# Mutating a nanobody against a VapC family toxin

A leucine in one of the target's helices, followed directly by a pair of histidines, lies where the starting nanobody's CDR1 and CDR2 loops converge. The target is a VapC family toxin from a Bacteroidota type II toxin-antitoxin system, possibly just one domain of it.

Target sequence: MILLDTNILIEIIRKNGEIIRKCDDLGTSNLAISSITRYEFLLGSRDKKSFTDNLRFVGKFQTIPINEEIDMVFSHLCEKYALSHRPSIPDILIAATVLHHAYLLYTLNTRDFRFIPDIQFVI

Starting nanobody: QVQLVESGGGLVQPRGSLRLSCAASGFTSRNYLMSWYRQAPGKEREMVSTINTRYGVKNYSDSVKGRFTISRDNAKNTVYLHMNSLKPEDTAVYYCNARRGLQNPWGQGTQVTVSS

Predicted structure:
């Protein structure tokens, strides 16, 4: 499984050919999003029409929920990196999801996650 | 290639105990989700327990919670399932699984039989 970050979803909506081709090459059945990414993307909607369109769009992806196991990894990452790197809560929840499930992460901002060991990125 | 070798299955009396082992080879990371699944005759394969090898986070199905314990020995790349208070309903083939990215290998399975 490959977890897509919000910036990947935005590029798909913008019809970025390189990103779309990469997703097709990886296999669409292998693509998922976190609950955090799902609602982060939906909250970016400008009005009811775009919210409805965006809801239909994100509905194409498997949504990975936050659960107790992910919360435990999230807590560990927060305790370890809070002061040294001051990471955002959404990013650490994404990282915890990827690490707990041992997924690949597909993001345009690998730099934001690089300080966390053992994350495997789509290149 | 990740390969998984299960052992420790057998015939046991009710309320007995067994320890299953899953020895992994070919790991390229410290971070795998390792799982025990089981399949009884005429039933779908079901999750029994999981452990993240990096963070040690464990999960159990409701049917085994309080009776089974999953553990790891990272030096040996081995995961154990300690099964206590065994019931006839625990009779199944037990499978080990390891997941990382697009890799999702399975072991061959080991038979556990709890007789009356």
């Amino acid at each position: 499984m490959i977890l897509l970050d919000t910036n990947i979803l935005i590029e798909i909506i913008r019809k970025n050919g390189e990103i779309i081709r990469k997703c097709d090459d990886l296999g669409t059945s292998n693509l998922a999003i976190s609950s955090i990414t799902r609602y982060e993307f939906l909250l970016g909607s400008r009005d009811k029409k775009s919210f409805t369109d965006n809801l239909r769009f994100v509905g194409k992806f498997q949504t990975i929920p936050i659960n107790e196991e992910i919360d435990m990894v999230f807590s560990h990452l927060c305790e370890k990196y809070a002061l040294s790197h001051r990471p955002s809560i959404p990013d650490i929840l994404i990282a915890a999801t990827v690490l707990h499930h041992a997924y690949l992460l597909y993001t345009l901002n690998t730099r934001d996650f690089r300080f966390i060991p053992d994350i495997q990125f789509v290149i | 290639q990740v390969q998984l070798v299960e052992s420790g299955g057998g015939l046991v009396q009710p309320r007995g105990s067994l320890r299953l082992s899953c020895a992994a080879s070919g790991f390229t990371s410290r971070n795998y989700l390792m799982s025990w699944y089981r399949q009884a005759p005429g039933k779908e394969r079901e999750m029994v327990s999981t452990i993240n090898t990096r963070y040690g986070v464990k999960n159990y199905s409701d049917s085994v919670k309080g009776r089974f314990t999953i553990s790891r020995d990272n030096a040996k790349n081995t995961v154990y399932l300690h099964m206590n208070s065994l019931k006839p309903e625990d009779t199944a083939v037990y499978y080990c699984n390891a997941r990382r990215g697009l890799q999702n290998p399975w072991g061959q399975g080991t038979q556990v039989t709890v007789s009356s």

Every structure and change in binding described here is predicted, not measured. Residues are numbered sequentially along each chain, not by an antibody scheme. Each mutant is made from, and compared with, the template, meaning the best design so far.

Mutant 1. Y55P replaces a CDR2 tyrosine that lies across the target's V73, H76, L77 and L99. Computationally, this binder compares very unfavorably with the template. No reliable pose emerges. Proline probably cannot cover this largely hydrophobic helical patch, and it may also distort the loop.

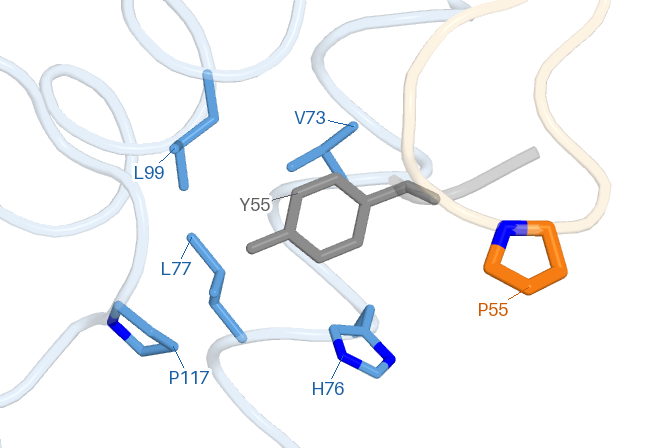
Y55P overlaid on the template's pose near target V73, H76, L77 and L99, with the old side chain gray, the new one orange and target residues blue. These views use one predicted model apiece and draw its polar contacts as dashes; some don't hold up in repeat predictions, and the text doesn't count them.

Mutant 2. Y55L puts leucine in place of the same ring, which covers target V73, H76, L77 and L99. This variant is predicted to be a much weaker binder. Its placement is again uncertain. Hydrophobicity alone seems insufficient: the patch may need the reach and flat face of an aromatic ring.

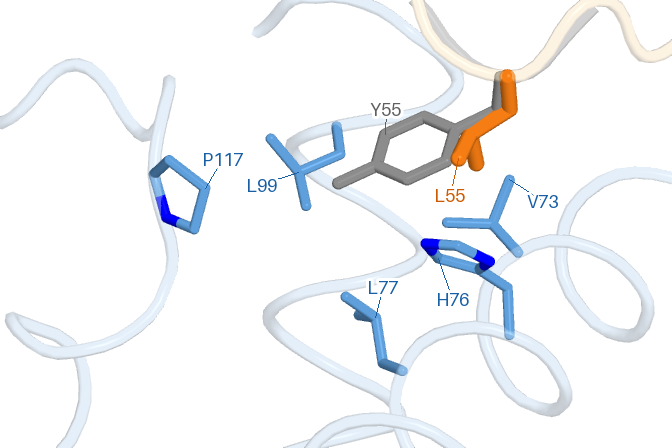
Y55L overlaid on the template's pose near target V73, H76, L77 and L99.

Mutant 3. Y32I changes a CDR1 tyrosine that only grazes the target's A102. With it in place, the binder is predicted to outperform the template, and it becomes the new template. Isoleucine touches A102 just as lightly, so the contacts do not explain the gain. An effect on the loop's shape is one possibility.

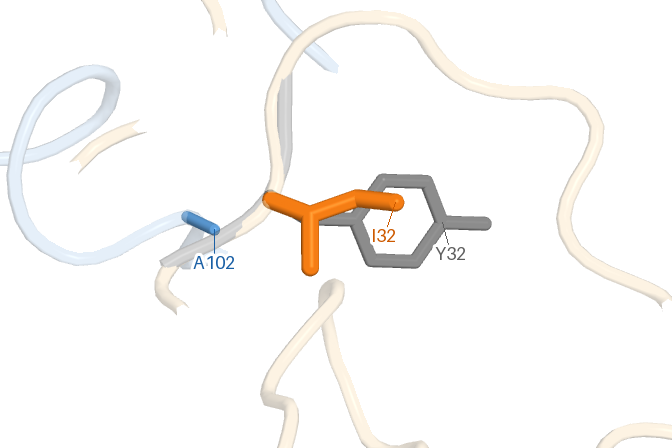
Y32I beside target A102.

Mutant 4. N52E alters a CDR2 asparagine that hydrogen-bonds to the backbone of target L99 and H100. In this model, the mutation appears to leave the binder far worse at binding. The complex has no dependable pose. Asparagine's amide can donate hydrogen bonds to backbone carbonyls, whereas glutamate is longer, negative and normally only an acceptor, which probably spoils the fit.

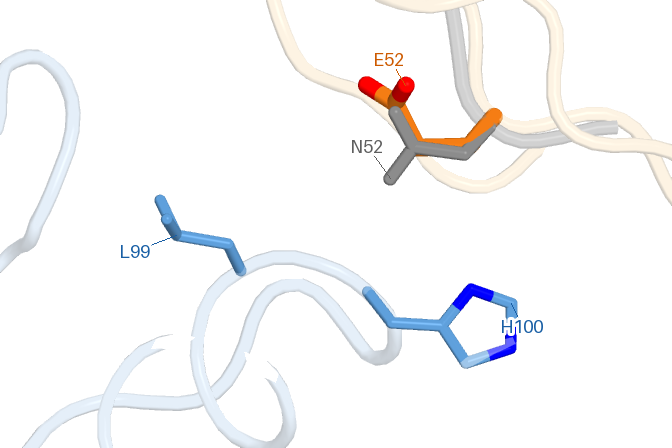
N52E overlaid on the template's pose near target L99 and H100.

Mutant 5. The change is L102T, at a CDR3 leucine resting against the target's I2, N30 and L104. The predicted hold on the target is neither tighter nor looser, so the template stays. Threonine only brushes target M1, I2 and L104. Close packing here apparently contributes less than the structure would suggest.

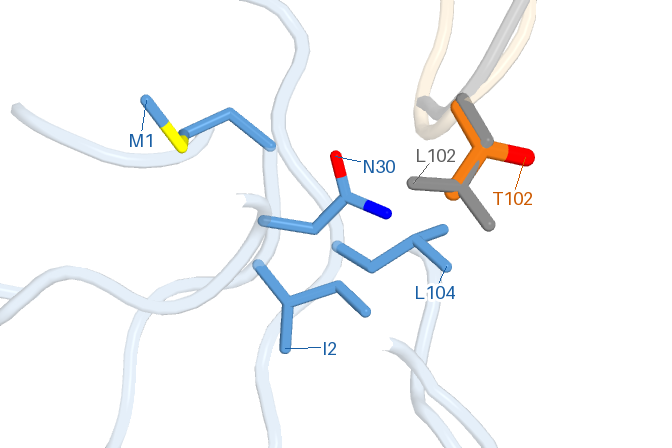
L102T among target M1, I2, N30 and L104.

Mutant 6. N31D changes a CDR1 asparagine that hydrogen-bonds to the backbone of target L99 and sits against L99 and D118. For this variant, the modelled interface binds far worse. No trustworthy pose is found. Aspartate keeps nearly the same shape, so chemistry is the likely cause: it loses the amide donor and brings a negative charge near the target's D118.

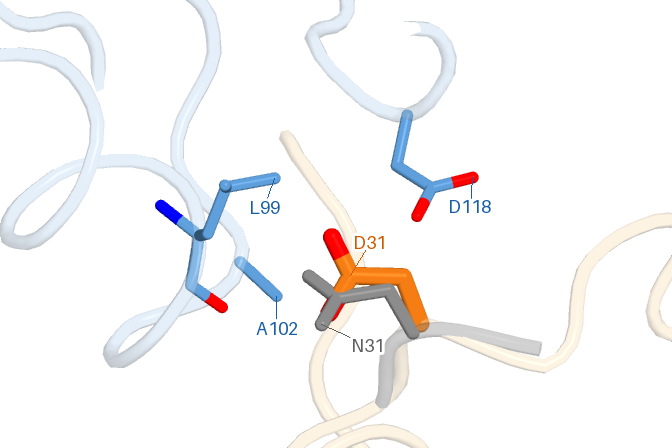
N31D near target L99, A102 and D118.

Mutant 7. L33P replaces a CDR1 leucine that leans on the target's H101. The computed binding compares very poorly with the template's. The binder cannot be placed with confidence. Proline removes both the leucine's reach and a backbone NH, so lost packing and a disturbed fold are both plausible.

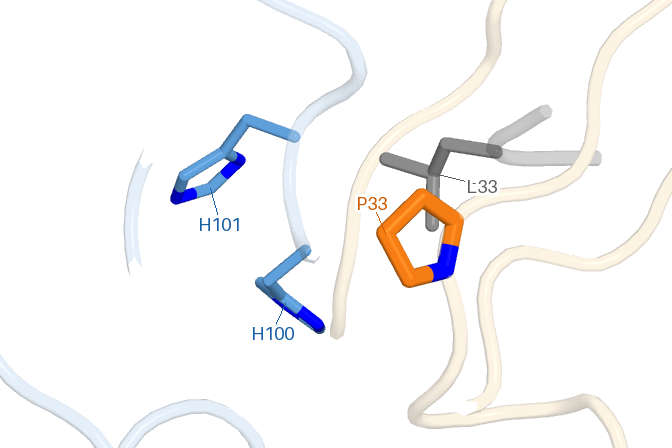
L33P near target H100 and H101.

Mutant 8. R100I replaces a CDR3 arginine lying against the target's Q120. This variant is predicted to be a stronger binder, and it is carried forward with Y32I. Isoleucine makes only glancing contact with target A102 and Q120, but binder Y55 regains a contact with target L77, and binder L102 picks up target M1. The benefit may therefore be indirect, through better seating of the loops.

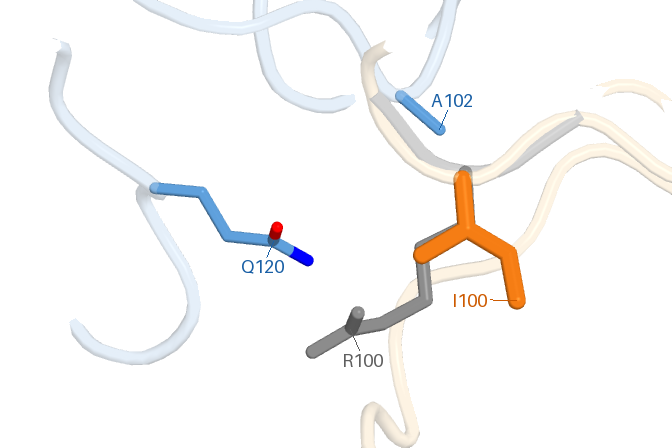
R100I beside target A102 and Q120.

Mutant 9. N31F puts a ring in place of the asparagine that bonds to the target's L99 backbone and touches D118. With it, the binder is expected to underperform the template by a wide margin. Its pose is unresolved. Phenylalanine cannot make that hydrogen bond and is probably too bulky for the space.

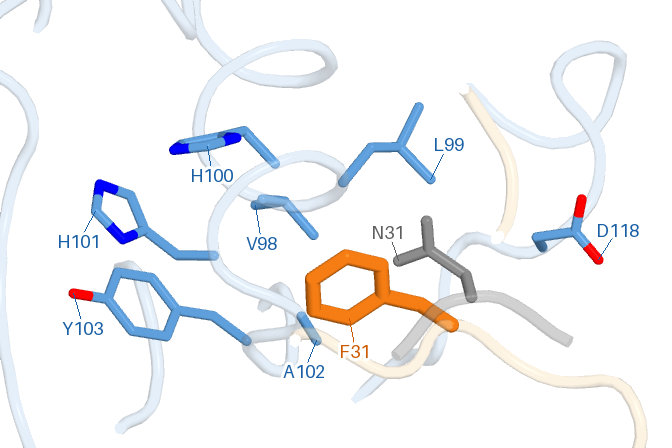
N31F overlaid on the template's pose near target L99, H100, A102 and D118.

Mutant 10. Y55L returns on the updated template, where the tyrosine contacts target V73, H76, L77 and L99. In this model, it leaves the binder much worse at binding. Once more there is no convincing pose. The gains in CDR1 and CDR3 do not seem to make up for losing the ring.

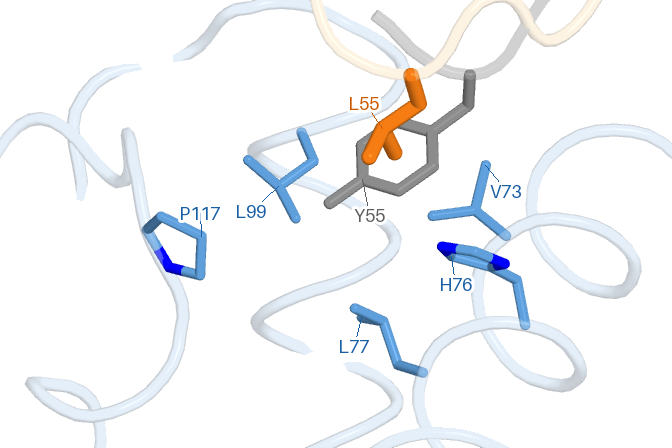
Y55L near target V73, H76, L77 and L99.

Mutant 11. The change is R99Q, at a CDR3 arginine that hydrogen-bonds to the backbone of target H101 and lies along target Y103. The predicted hold is tighter, and R99Q joins the template. Glutamine keeps the Y103 contact but loses the hydrogen bond, so the contacts alone do not account for the result. Perhaps a shorter, neutral side chain costs less to confine at the interface than a long, charged one.

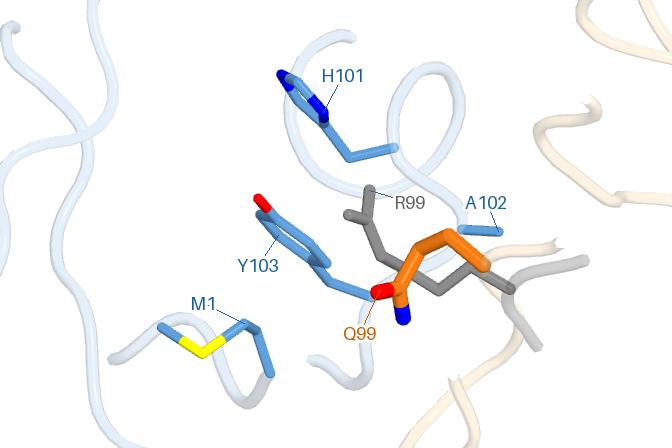
R99Q near target M1, H101, A102 and Y103.

Mutant 12. N52H revisits the asparagine bonded to the backbone of target L99 and H100. The interface of this variant is predicted to bind far worse. No clear docking position emerges. Histidine can donate a hydrogen bond, but its ring probably cannot reproduce the amide's geometry. Taken with N52E, this suggests that size and exact placement matter.

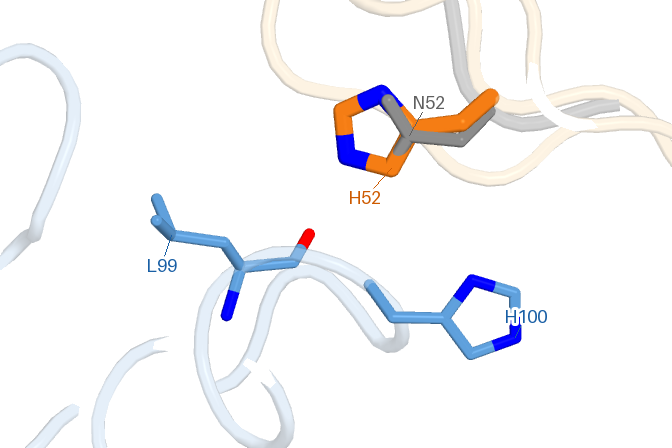
N52H overlaid on the template's pose near target L99 and H100.

Mutant 13. N31V replaces the asparagine that still hydrogen-bonds to the target's L99 backbone. Computationally, the mutant binds far less favorably than the template. Its pose is unreliable. Valine is small and uncharged but cannot hydrogen-bond through its side chain, which points to the lost bond as the problem shared with N31D and N31F.

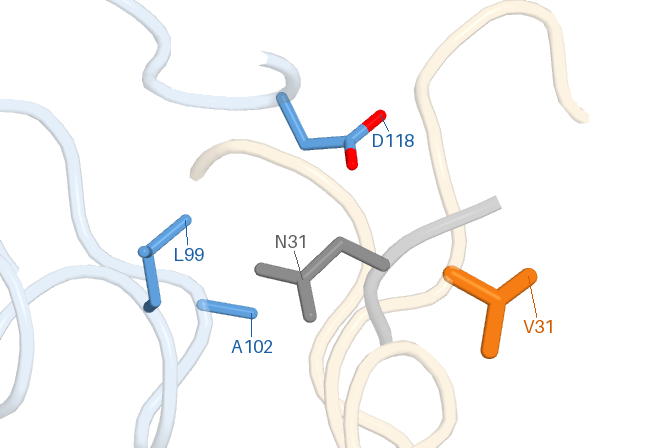
N31V overlaid on the template's pose near target L99, A102 and D118.

Mutant 14. N59Y changes a CDR2 asparagine that touches the target's E69. The variant is predicted to be about as effective a binder as the template, and it is not kept. Tyrosine also rests against E69. The position seems to have room for a ring without offering it any useful new partner.

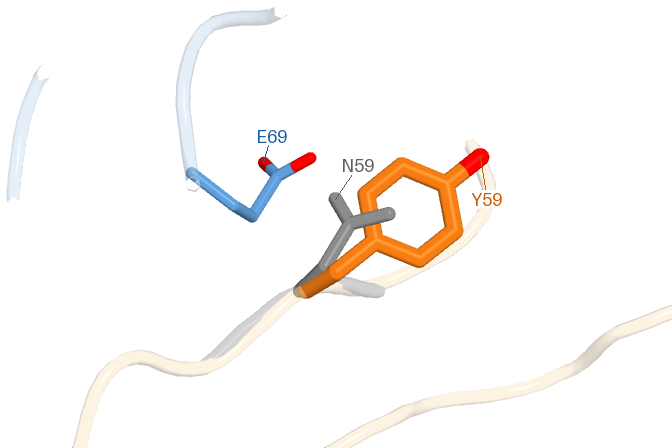
N59Y beside target E69.

Mutant 15. N31D is repeated on the current template, again removing the amide bonded to the target's L99 backbone. With it in place, predicted binding falls far short of the template's. As before, no credible pose appears. The need for a donor here seems to persist despite the changes in CDR3.

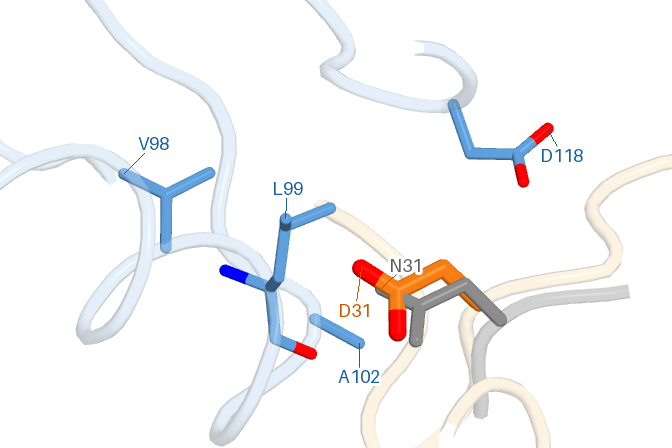
N31D near target V98, L99, A102 and D118.

Mutant 16. L102F enlarges the CDR3 leucine, which now contacts target M1, I2, N30 and L104. In this model, the binder appears worse at binding, and the template stands. Phenylalanine keeps target I2 and L104 and reaches L26, but loses M1 and N30, while binder Q99 gains a contact with target A102. Since the smaller threonine is tolerated, the likely problem is bulk that shifts the loop.

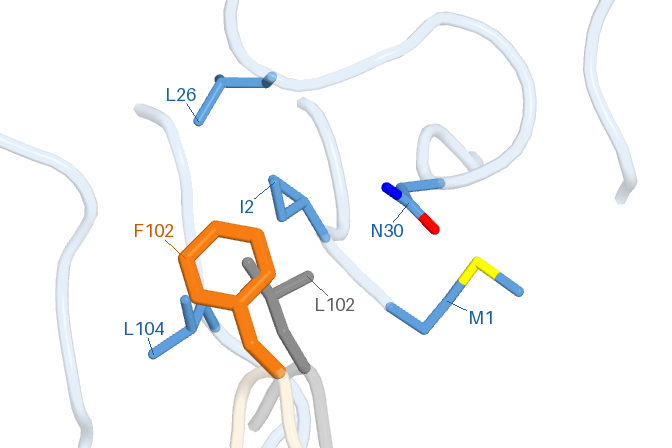
L102F among target M1, I2, L26, N30 and L104.

Mutant 17. The change is N31K, at the asparagine bonded to the target's L99 backbone. The predicted hold is much looser. The binder finds no well-defined position. Lysine is a donor and could in principle pair with target D118, but it is probably too long to reach the backbone as asparagine does. Donating a hydrogen bond appears to help only from the right distance.

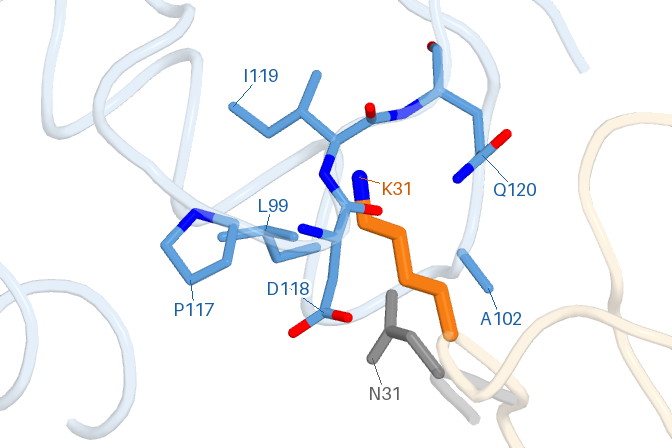
N31K overlaid on the template's pose near target L99, A102, P117 and D118.

Mutant 18. V57K replaces a CDR2 valine nestled against the target's E69 and M72. For this variant, the computed interface binds far worse. No pose can be trusted. A lysine near a glutamate looks attractive on paper, but any charge pairing probably fails to repay the loss of compact, nonpolar packing against M72.

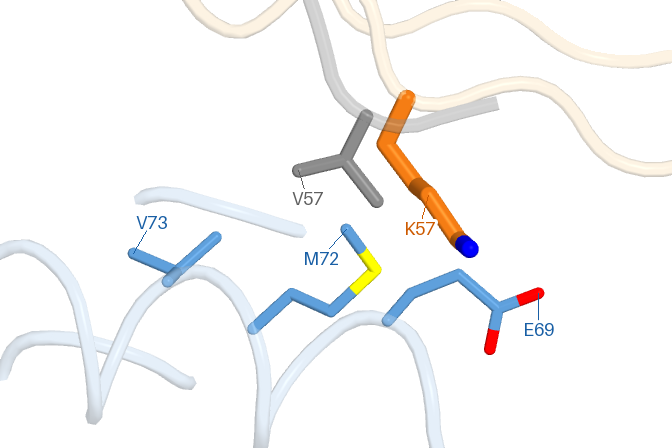
V57K near target E69, M72 and V73.

Mutant 19. I32L swaps the CDR1 isoleucine, which just skims the target's A102, for its isomer. Computationally, the mutant binds comparably to the template, so isoleucine stays. Leucine makes the same faint contact. The earlier gain over tyrosine thus seems to go with a smaller aliphatic side chain, regardless of its branching.

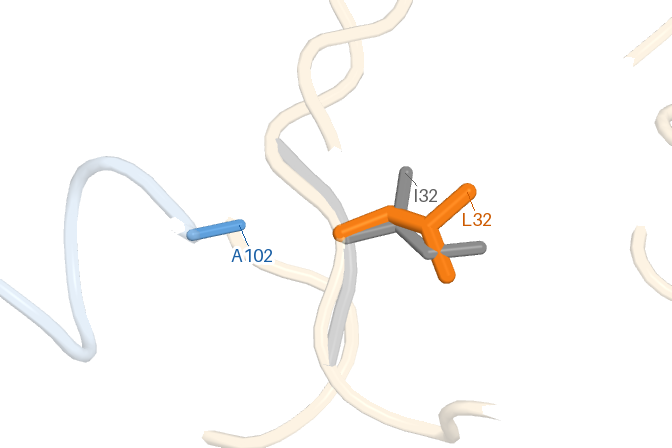
I32L beside target A102.

The best design overall is Y32I+R99Q+R100I. It is predicted to bind far better than the starting nanobody, and its interface is modelled with confidence.

Final sequence: QVQLVESGGGLVQPRGSLRLSCAASGFTSRNILMSWYRQAPGKEREMVSTINTRYGVKNYSDSVKGRFTISRDNAKNTVYLHMNSLKPEDTAVYYCNAQIGLQNPWGQGTQVTVSS

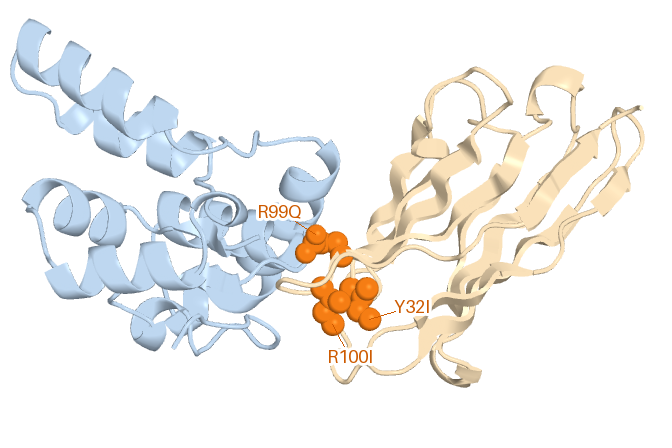
The final complex, with the target pale blue, the binder pale orange and the side chains that differ from the start as orange spheres.

The predictions favor a binder built around the target's L99. Binder N31 and N52 should remain short amides, bonding to the backbone of target L99 and, for N52, H100. Binder Y55 should keep its ring over target V73, H76 and L99, although no other aromatic is tested. Binder V57 against target E69 and M72, and binder L33 against target H101, are also best retained, each on the evidence of a single drastic substitution. The final model further shows binder R54 forming a salt bridge with target D118, despite lying near the like-charged K80, and binder G101 making backbone hydrogen bonds to target M1 and A102. Neither binder position is mutated, so their importance is untested.

The predicted gains come from trimming large side chains around that core: an aliphatic residue at binder position 32, and neutral glutamine and isoleucine in place of the arginines at 99 and 100. Binder position 59 accepts asparagine or tyrosine, and 102 accepts leucine or threonine. The predictions argue against phenylalanine at 102, proline at 33 or 55, leucine at 55, lysine at 57, and any substitution that gives up the amides at 31 and 52.